# Mutating a minibinder against an S24 family peptidase

Let's begin with a helical minibinder of 70 residues, which lay with its N-terminal loop along a strand of its target and helices 1 and 4 against the neighbouring surface. The target was an S24 family peptidase from Candidatus Scatomorpha, or possibly one domain of it.

Target sequence: MDRNWTEHIPPEGSGADYAVTVEGDELEPYIKKGAVACIKRGAEIRDGDVGLFFADGRMVFRQYCEDWAGNVYLFCVNRKRPELDIRLPKSESAPVCSFGKVLLDTEVPLP

Starting binder: NKIVNVPLKELKELVKLVVETYGAVSEEEVKKVIKTKDVKKLLREYYGDDADDVINAVMYMMIRYVAAQQ

Structure prediction before any mutation:
């Protein structure tokens, strides 16, 4: 995952700006390990959106949620891996950097 | 919390430019280079008012770039 992110030309008509190989299992069952995620750069991230983020010192694919108190949750889409969930309390003010929204054919329910 | 949009292609170009310009070959050197006046000015040119919010993501990518060169 780390040396050079392999960017791919996204499928025509997908609406994506670029595509990236998903090297881990964090997007299963929606995108399998080793498959390609299609990403719309600059898209607004809303509750429930899946995106590519820099958070907690690393680059991760996660599902974004912000509660009413301003705490941010970056849930692992693969619910078999809940230890990968990231909680960012409001009082720890490091911003989340977004590299874009992952485009999926179906909505991922929040846990 | 604040979400900052960071275009990945431009980030990768910036990272390559900075590492190659200053000759950073280690994590320690990256941490020194990212704090310099010249690099902070460059971050402001790329990211404007968001520069301070993205600096840690830039540093992370610089470290990964340098590690990949070894």
């Amino acid at each position: 995952m780390d040396r050079n992110w392999t960017e791919h030309i996204p499928p025509e008509g997908s609406g994506a700006d670029y595509a990236v190989t998903v090297e881990g299992d964090e997007l299963e069952p929606y995108i399998k390990k080793g498959a390609v995620a299609c990403i719309k750069r600059g898209a607004e991230i809303r509750d429930g959106d899946v995106g590519l983020f820099f958070a907690d010192g690393r680059m991760v694919f996660r599902q974004y949620c912000e509660d009413w108190a301003g705490n941010v949750y970056l849930f692992c889409v693969n619910r078999k891996r809940p230890e990968l969930d990231i909680r960012l309390p409001k009082s720890e003010s490091a911003p989340v950097c977004s590299f874009g929204k992952v485009l999926l054919d179906t909505e991922v329910p929040l846990p | 919390n604040k979400i900052v949009n960071v275009p990945l292609k431009e980030l990768k170009e910036l990272v390559k430019l900075v590492v190659e310009t200053y000759g950073a070959v280690s994590e320690e050197e990256v941490k020194k280079v990212i704090k310099t006046k010249d690099v902070k000015k460059l971050l402001r040119e790329y990211y404007g008012d968001d520069a301070d919010d993205v600096i840690n993501a830039v540093m992370y990518m610089m470290i990964r770039y340098v590690a990949a060169q070894q």

All structures and binding outcomes here were computed, not measured.

In the loop, binder K2, V4 and V6 made backbone hydrogen bonds to the target strand carrying V96 and S98, while binder I3 rested against target I45 and Y64. On helix 1, L8 met the target's aromatic W5, Y18 and F99, and binder E10 and K12 formed salt bridges with target R41 and E7, respectively. Helix 4 covered target P95, C97, F54, R58 and M59.

Each mutant was built on, and compared with, the best design so far, which we'll call the baseline.

## 1. Positions 10 and 57

The first mutant combined E to W at position 10 with A to W at position 57. Predicted affinity decreased. Binder E10 had paired with target R41, and A57 had sat against target F54. Losing a charge or crowding helix 4 could have hurt, but the mutant's placement was too uncertain to tell.

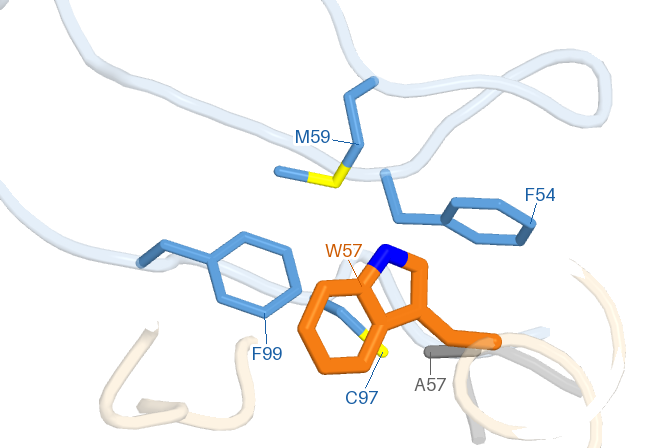
A to W at position 57 near target F54, M59, C97 and F99, with the old side chain gray, the new one orange and target residues blue. Only one of the repeated predictions is pictured each time, with dashes for its possible hydrogen bonds; a bond that most other predictions lack is treated as absent in the text.

## 2. Position 8

With L to F at position 8, predicted affinity stayed about level. The ring kept leucine's contacts with target W5, Y18 and F99 and also reached E7. This aromatic patch apparently accepted a larger hydrophobic group without rewarding it, so leucine stayed.

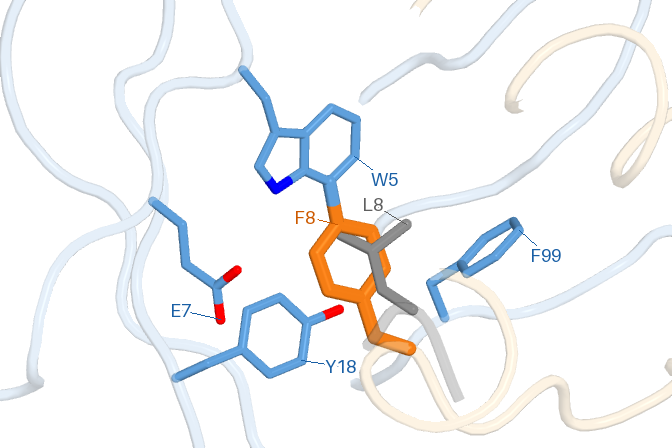
L to F at position 8, with target W5, E7, Y18 and F99.

## 3. Position 2

Next came K to D at position 2, which scored about the same as the baseline and was not kept. Binder K2 had bonded to target V96 through its backbone, which might explain why reversing the side chain's charge mattered little. The mutant had no reliable pose to confirm that.

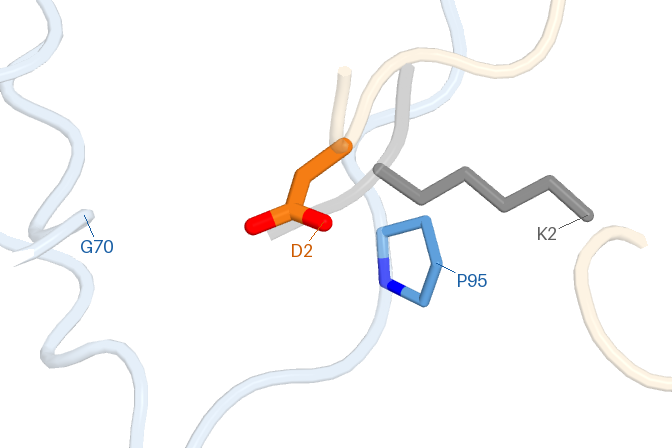
K to D at position 2, near target G70 and P95.

## 4. Position 68

Changing A to V at position 68 left the modelled interaction about as strong as before. The alanine on helix 4 had no consistent partner, and valine only grazed target M1. Elsewhere, binder E10 lost its salt bridge to target R41 at no evident cost. The starting design remained the baseline.

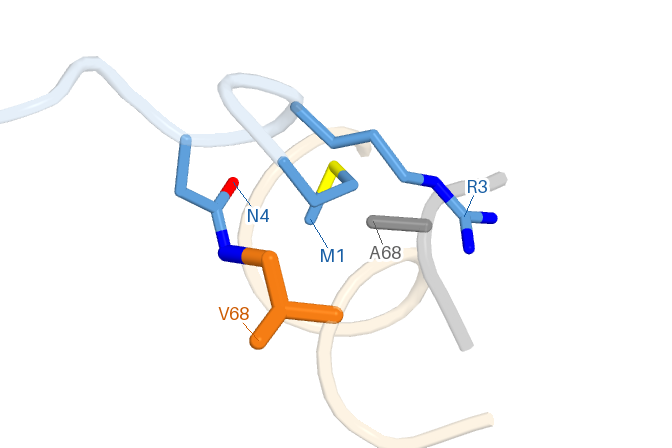
A to V at position 68, beside target M1, R3 and N4.

## 5. Positions 1 and 61

This mutant paired N to R at position 1 with M to H at position 61, and predicted affinity increased. Binder N1 had touched target V72; the longer arginine lay against target S93 and A94 and hydrogen-bonded to the A94 backbone. On helix 4, H61 met target M59, where methionine had made no lasting contact. Either mutation could have helped, and both entered the baseline.

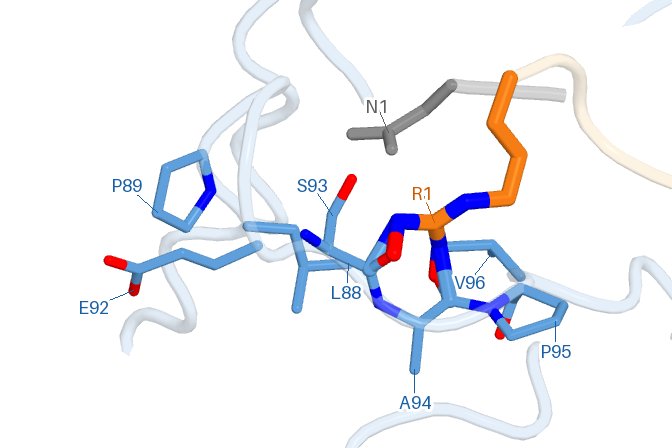
N to R at position 1, with target L88, P89 and E92 through V96.

## 6. Positions 2 and 12

K to L at position 2 came together with K to R at position 12. The mutant scored far below the baseline. Binder K2 had only brushed target V96, while K12 had formed a salt bridge with target E7. Arginine preserved that positive charge, so the old contacts offered little explanation, and the new ones were unresolved.

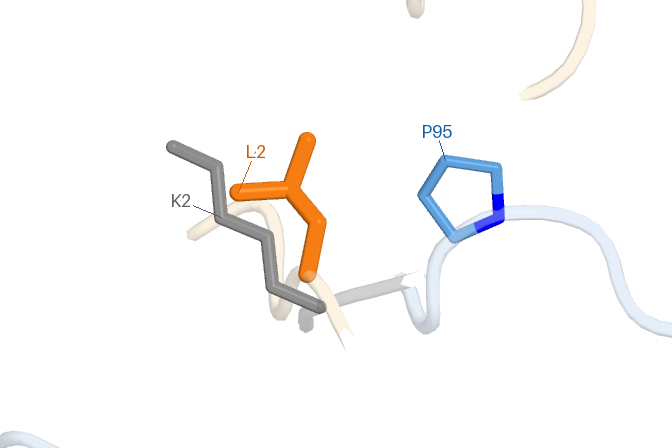
K to L at position 2, next to target P95.

## 7. Positions 4 and 10

With V to A at position 4 and E to R at position 10, the modelled interaction got weaker. No dependable pose emerged. Alanine favors an extended backbone less than valine does, which may have loosened the pairing with target V96 and S98. Arginine also put a positive charge where glutamate had faced target R41.

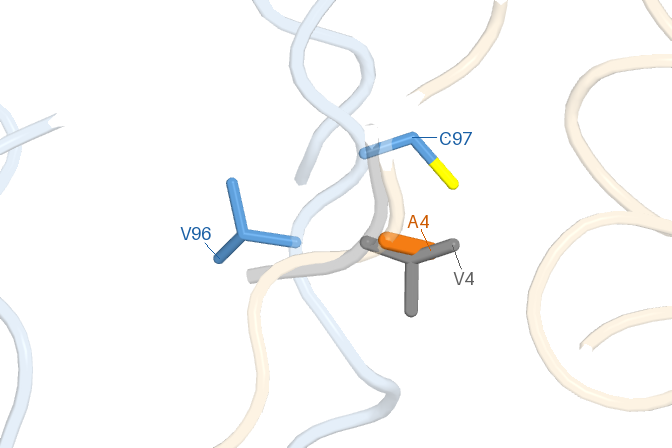
V to A at position 4, alongside target V96 and C97.

## 8. Positions 12 and 60

Here K to H at position 12 accompanied Y to F at position 60, and the score hardly moved. Histidine replaced the salt bridge to target E7 with a hydrogen bond. Phenylalanine, lacking the hydroxyl, lost target D2 and R58 but kept F54 and M59, suggesting that the ring did the main work. Neither mutation was retained.

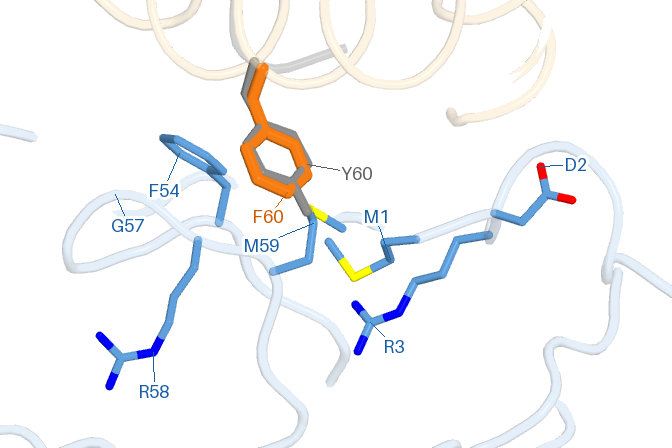
Y to F at position 60, among target residues including D2, F54, R58 and M59.

## 9. Positions 2 and 10

The combination of K to E at position 2 and E to H at position 10 was far inferior by the score, and its placement was uncertain. Binder K2 had made a glancing contact with target V96, and E10 had paired with target R41. That bridge had vanished harmlessly in mutant 4, and an acid at position 2 had been tolerated in mutant 3, so neither change readily explained the drop.

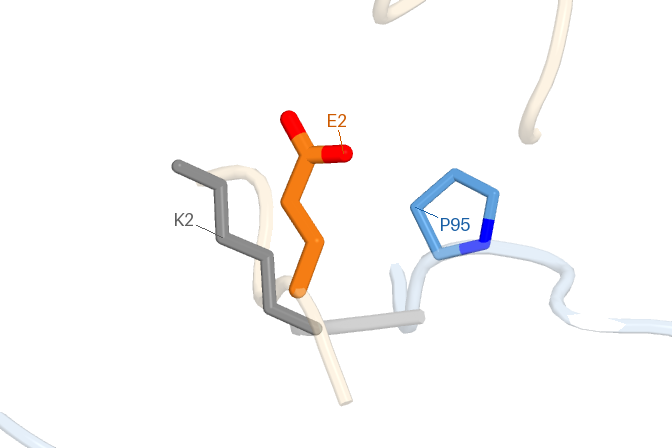
K to E at position 2, with target P95.

## 10. Position 8

For L to I at position 8, predicted affinity was essentially unchanged. Isoleucine kept target Y18 and F99 and added W5, which leucine was no longer touching in this baseline. The patch again seemed content with different hydrophobic shapes, and leucine remained.

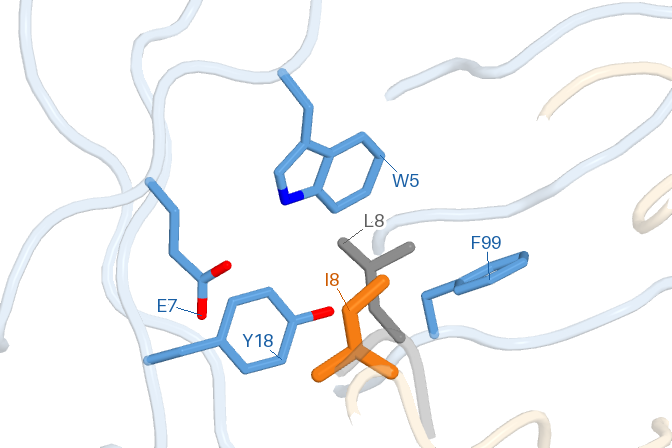
L to I at position 8, surrounded by target W5, E7, Y18 and F99.

## 11. Positions 8 and 60

Now take L to W at position 8 with Y to S at position 60. This mutant scored below the baseline and could not be placed with confidence. Tryptophan may have been too bulky beside target Y18 and F99, or serine may have failed to replace the ring against target F54 and M59. The two effects could not be separated.

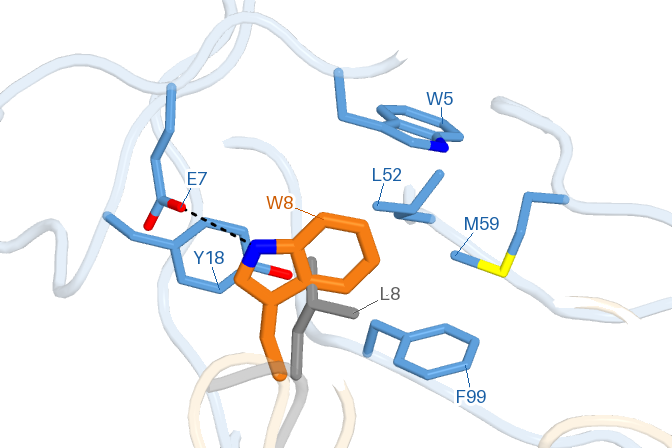
L to W at position 8, with target W5, E7, Y18, L52, M59 and F99.

## 12. Positions 3 and 5

After I to N at position 3 and N to Q at position 5, predicted affinity decreased sharply. Binder I3 had nestled against target I45 and Y64, whereas N5 had only skimmed target G42, A43 and S98. Making a hydrophobic contact polar seemed the likelier cause, though with paired mutations and no trustworthy pose, that remained an inference.

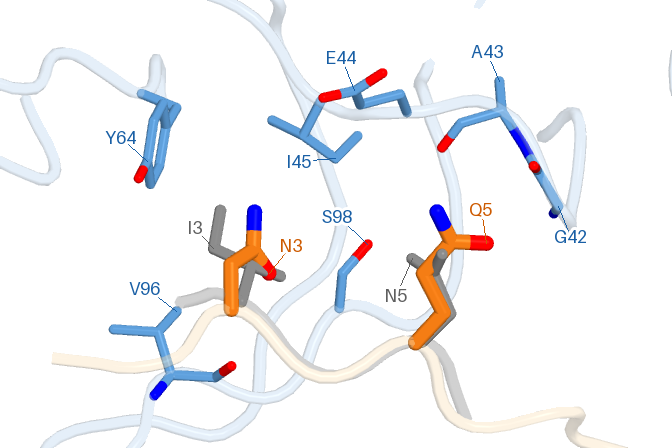
I to N at position 3 and N to Q at position 5, near target residues including G42, A43, I45, Y64 and S98.

## 13. Position 54

The mutation V to I at position 54 scored roughly level with the baseline. Both side chains leaned on target C97, so the extra carbon found no new partner. Contacts shifted around binder R1 and K12 without clear benefit, and valine was kept.

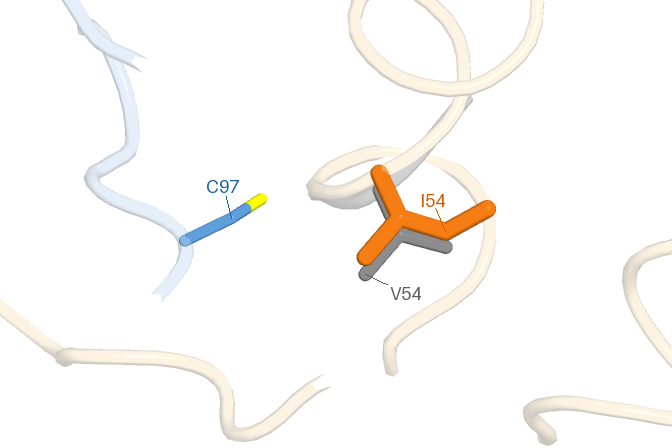
V to I at position 54, beside target C97.

## 14. Position 64

With R to Q at position 64, the modelled interaction got much stronger. Arginine had hydrogen-bonded to the backbone of target R3 and touched N4; glutamine simply rested against R3. Meanwhile, binder K12 traded its salt bridge with target E7 for hydrogen bonds to the backbone of target N4 and W5, and binder H61 gained contact with target W5. Perhaps a shorter, neutral side chain beside the positive R3 let the target's N-terminal loop settle more comfortably. This became the baseline.

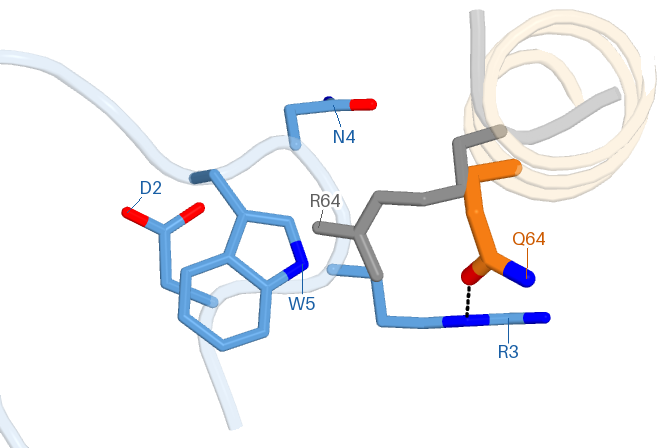
R to Q at position 64, with target D2, R3, N4 and W5.

## 15. Positions 1 and 53

R to Y at position 1 was combined with D to S at position 53, and predicted affinity decreased greatly. Tyrosine touched more of the target, adding L88, K90 and V96, and kept the hydrogen bond to target A94. However, arginine's bonds to the backbone of target L88 and P89 disappeared. Serine only brushed target P95 and C97, where aspartate had sat against P95. Either loss could have outweighed the broader packing.

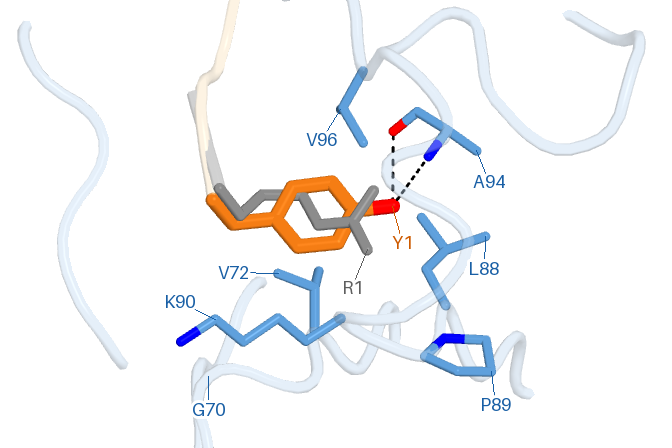
R to Y at position 1, among target residues including V72, L88, P89, K90 and A94.

## 16. Position 4

On its own, V to N at position 4 made the modelled interaction much weaker. Yet the backbone bonds to target V96 and S98 survived, and asparagine added contact with C97. Farther away, binder R1 and K12 lost hydrogen bonds to the backbone of target P89 and N4, respectively. As suggested for mutant 7, the branched valine may have held the loop in a favorable extended shape.

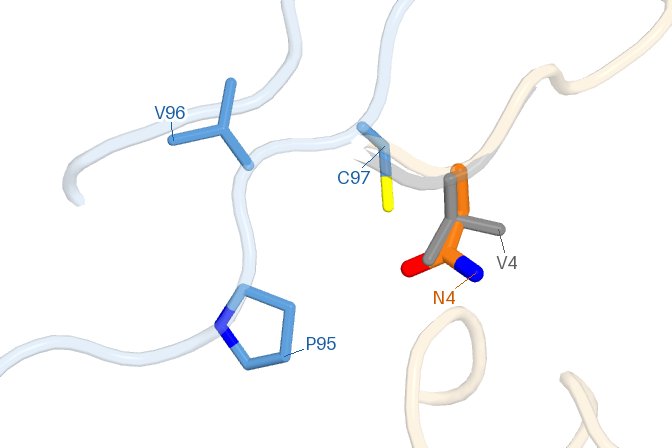
V to N at position 4, alongside target P95, V96 and C97.

## 17. Position 15

V to A at position 15 was superior by the score and was kept. Neither side chain on helix 1 made sustained contact with the target, so the effect was presumably indirect, perhaps through helix packing. Binder K9 gained a backbone hydrogen bond to target E7, binder K12 recovered its salt bridge with that residue, and binder A67 met target R3.

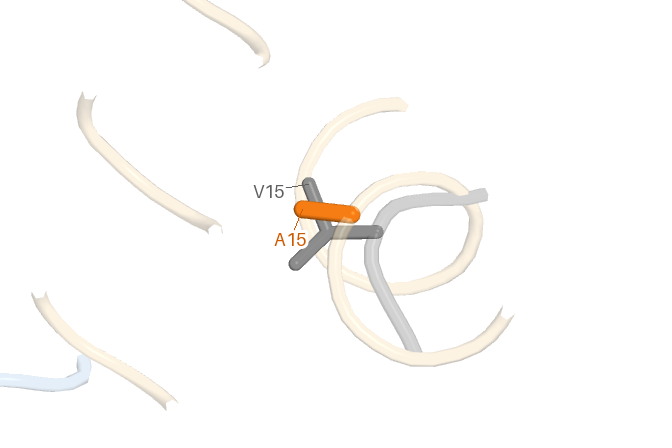
V to A at position 15, with no target residue near enough to draw.

## What this target wants from a binder

Mutant 17 was the best design overall and scored far above the start. It carried N to R at position 1, V to A at position 15, M to H at position 61 and R to Q at position 64.

Final binder: RKIVNVPLKELKELAKLVVETYGAVSEEEVKKVIKTKDVKKLLREYYGDDADDVINAVMYHMIQYVAAQQ

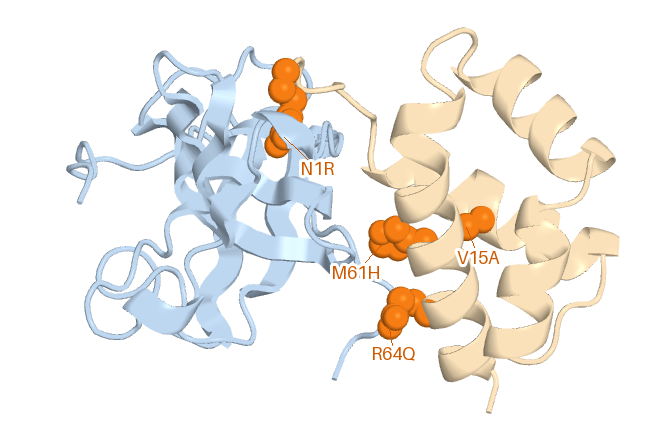
The whole final complex, with the target pale blue, the binder pale orange and side chains that differ from the start as orange spheres.

So what did the predictions favor? First, an extended binder loop, with V4 and V6 pairing along target V96 to S98 and a hydrophobic I3 against target I45 and Y64. At its tip, R1 supplied hydrogen bonds to the target backbone, although its benefit was never separated from that of binder H61.

Second, they favored covering the target's hydrophobic surface. Leucine, isoleucine or phenylalanine served at binder position 8, against target Y18 and F99, as did valine or isoleucine at 54, against target C97. A small A57 and an aromatic ring at 60 covered target F54, with binder H61 beside target W5 and M59.

Third, they favored a close fit to the target's N-terminal loop, with neutral glutamine at binder position 64, a hydrogen-bond donor at 12 and, away from the interface, alanine at 15.

The clearest thing to avoid was asparagine at binder position 4. Paired mutations gave less certain warnings against a polar residue at 3, tryptophan at 8 or 57, serine at 53 or 60, leucine or glutamate at 2, arginine at 12, and replacing R1 or E10. Extra contacts alone did not reliably increase predicted affinity.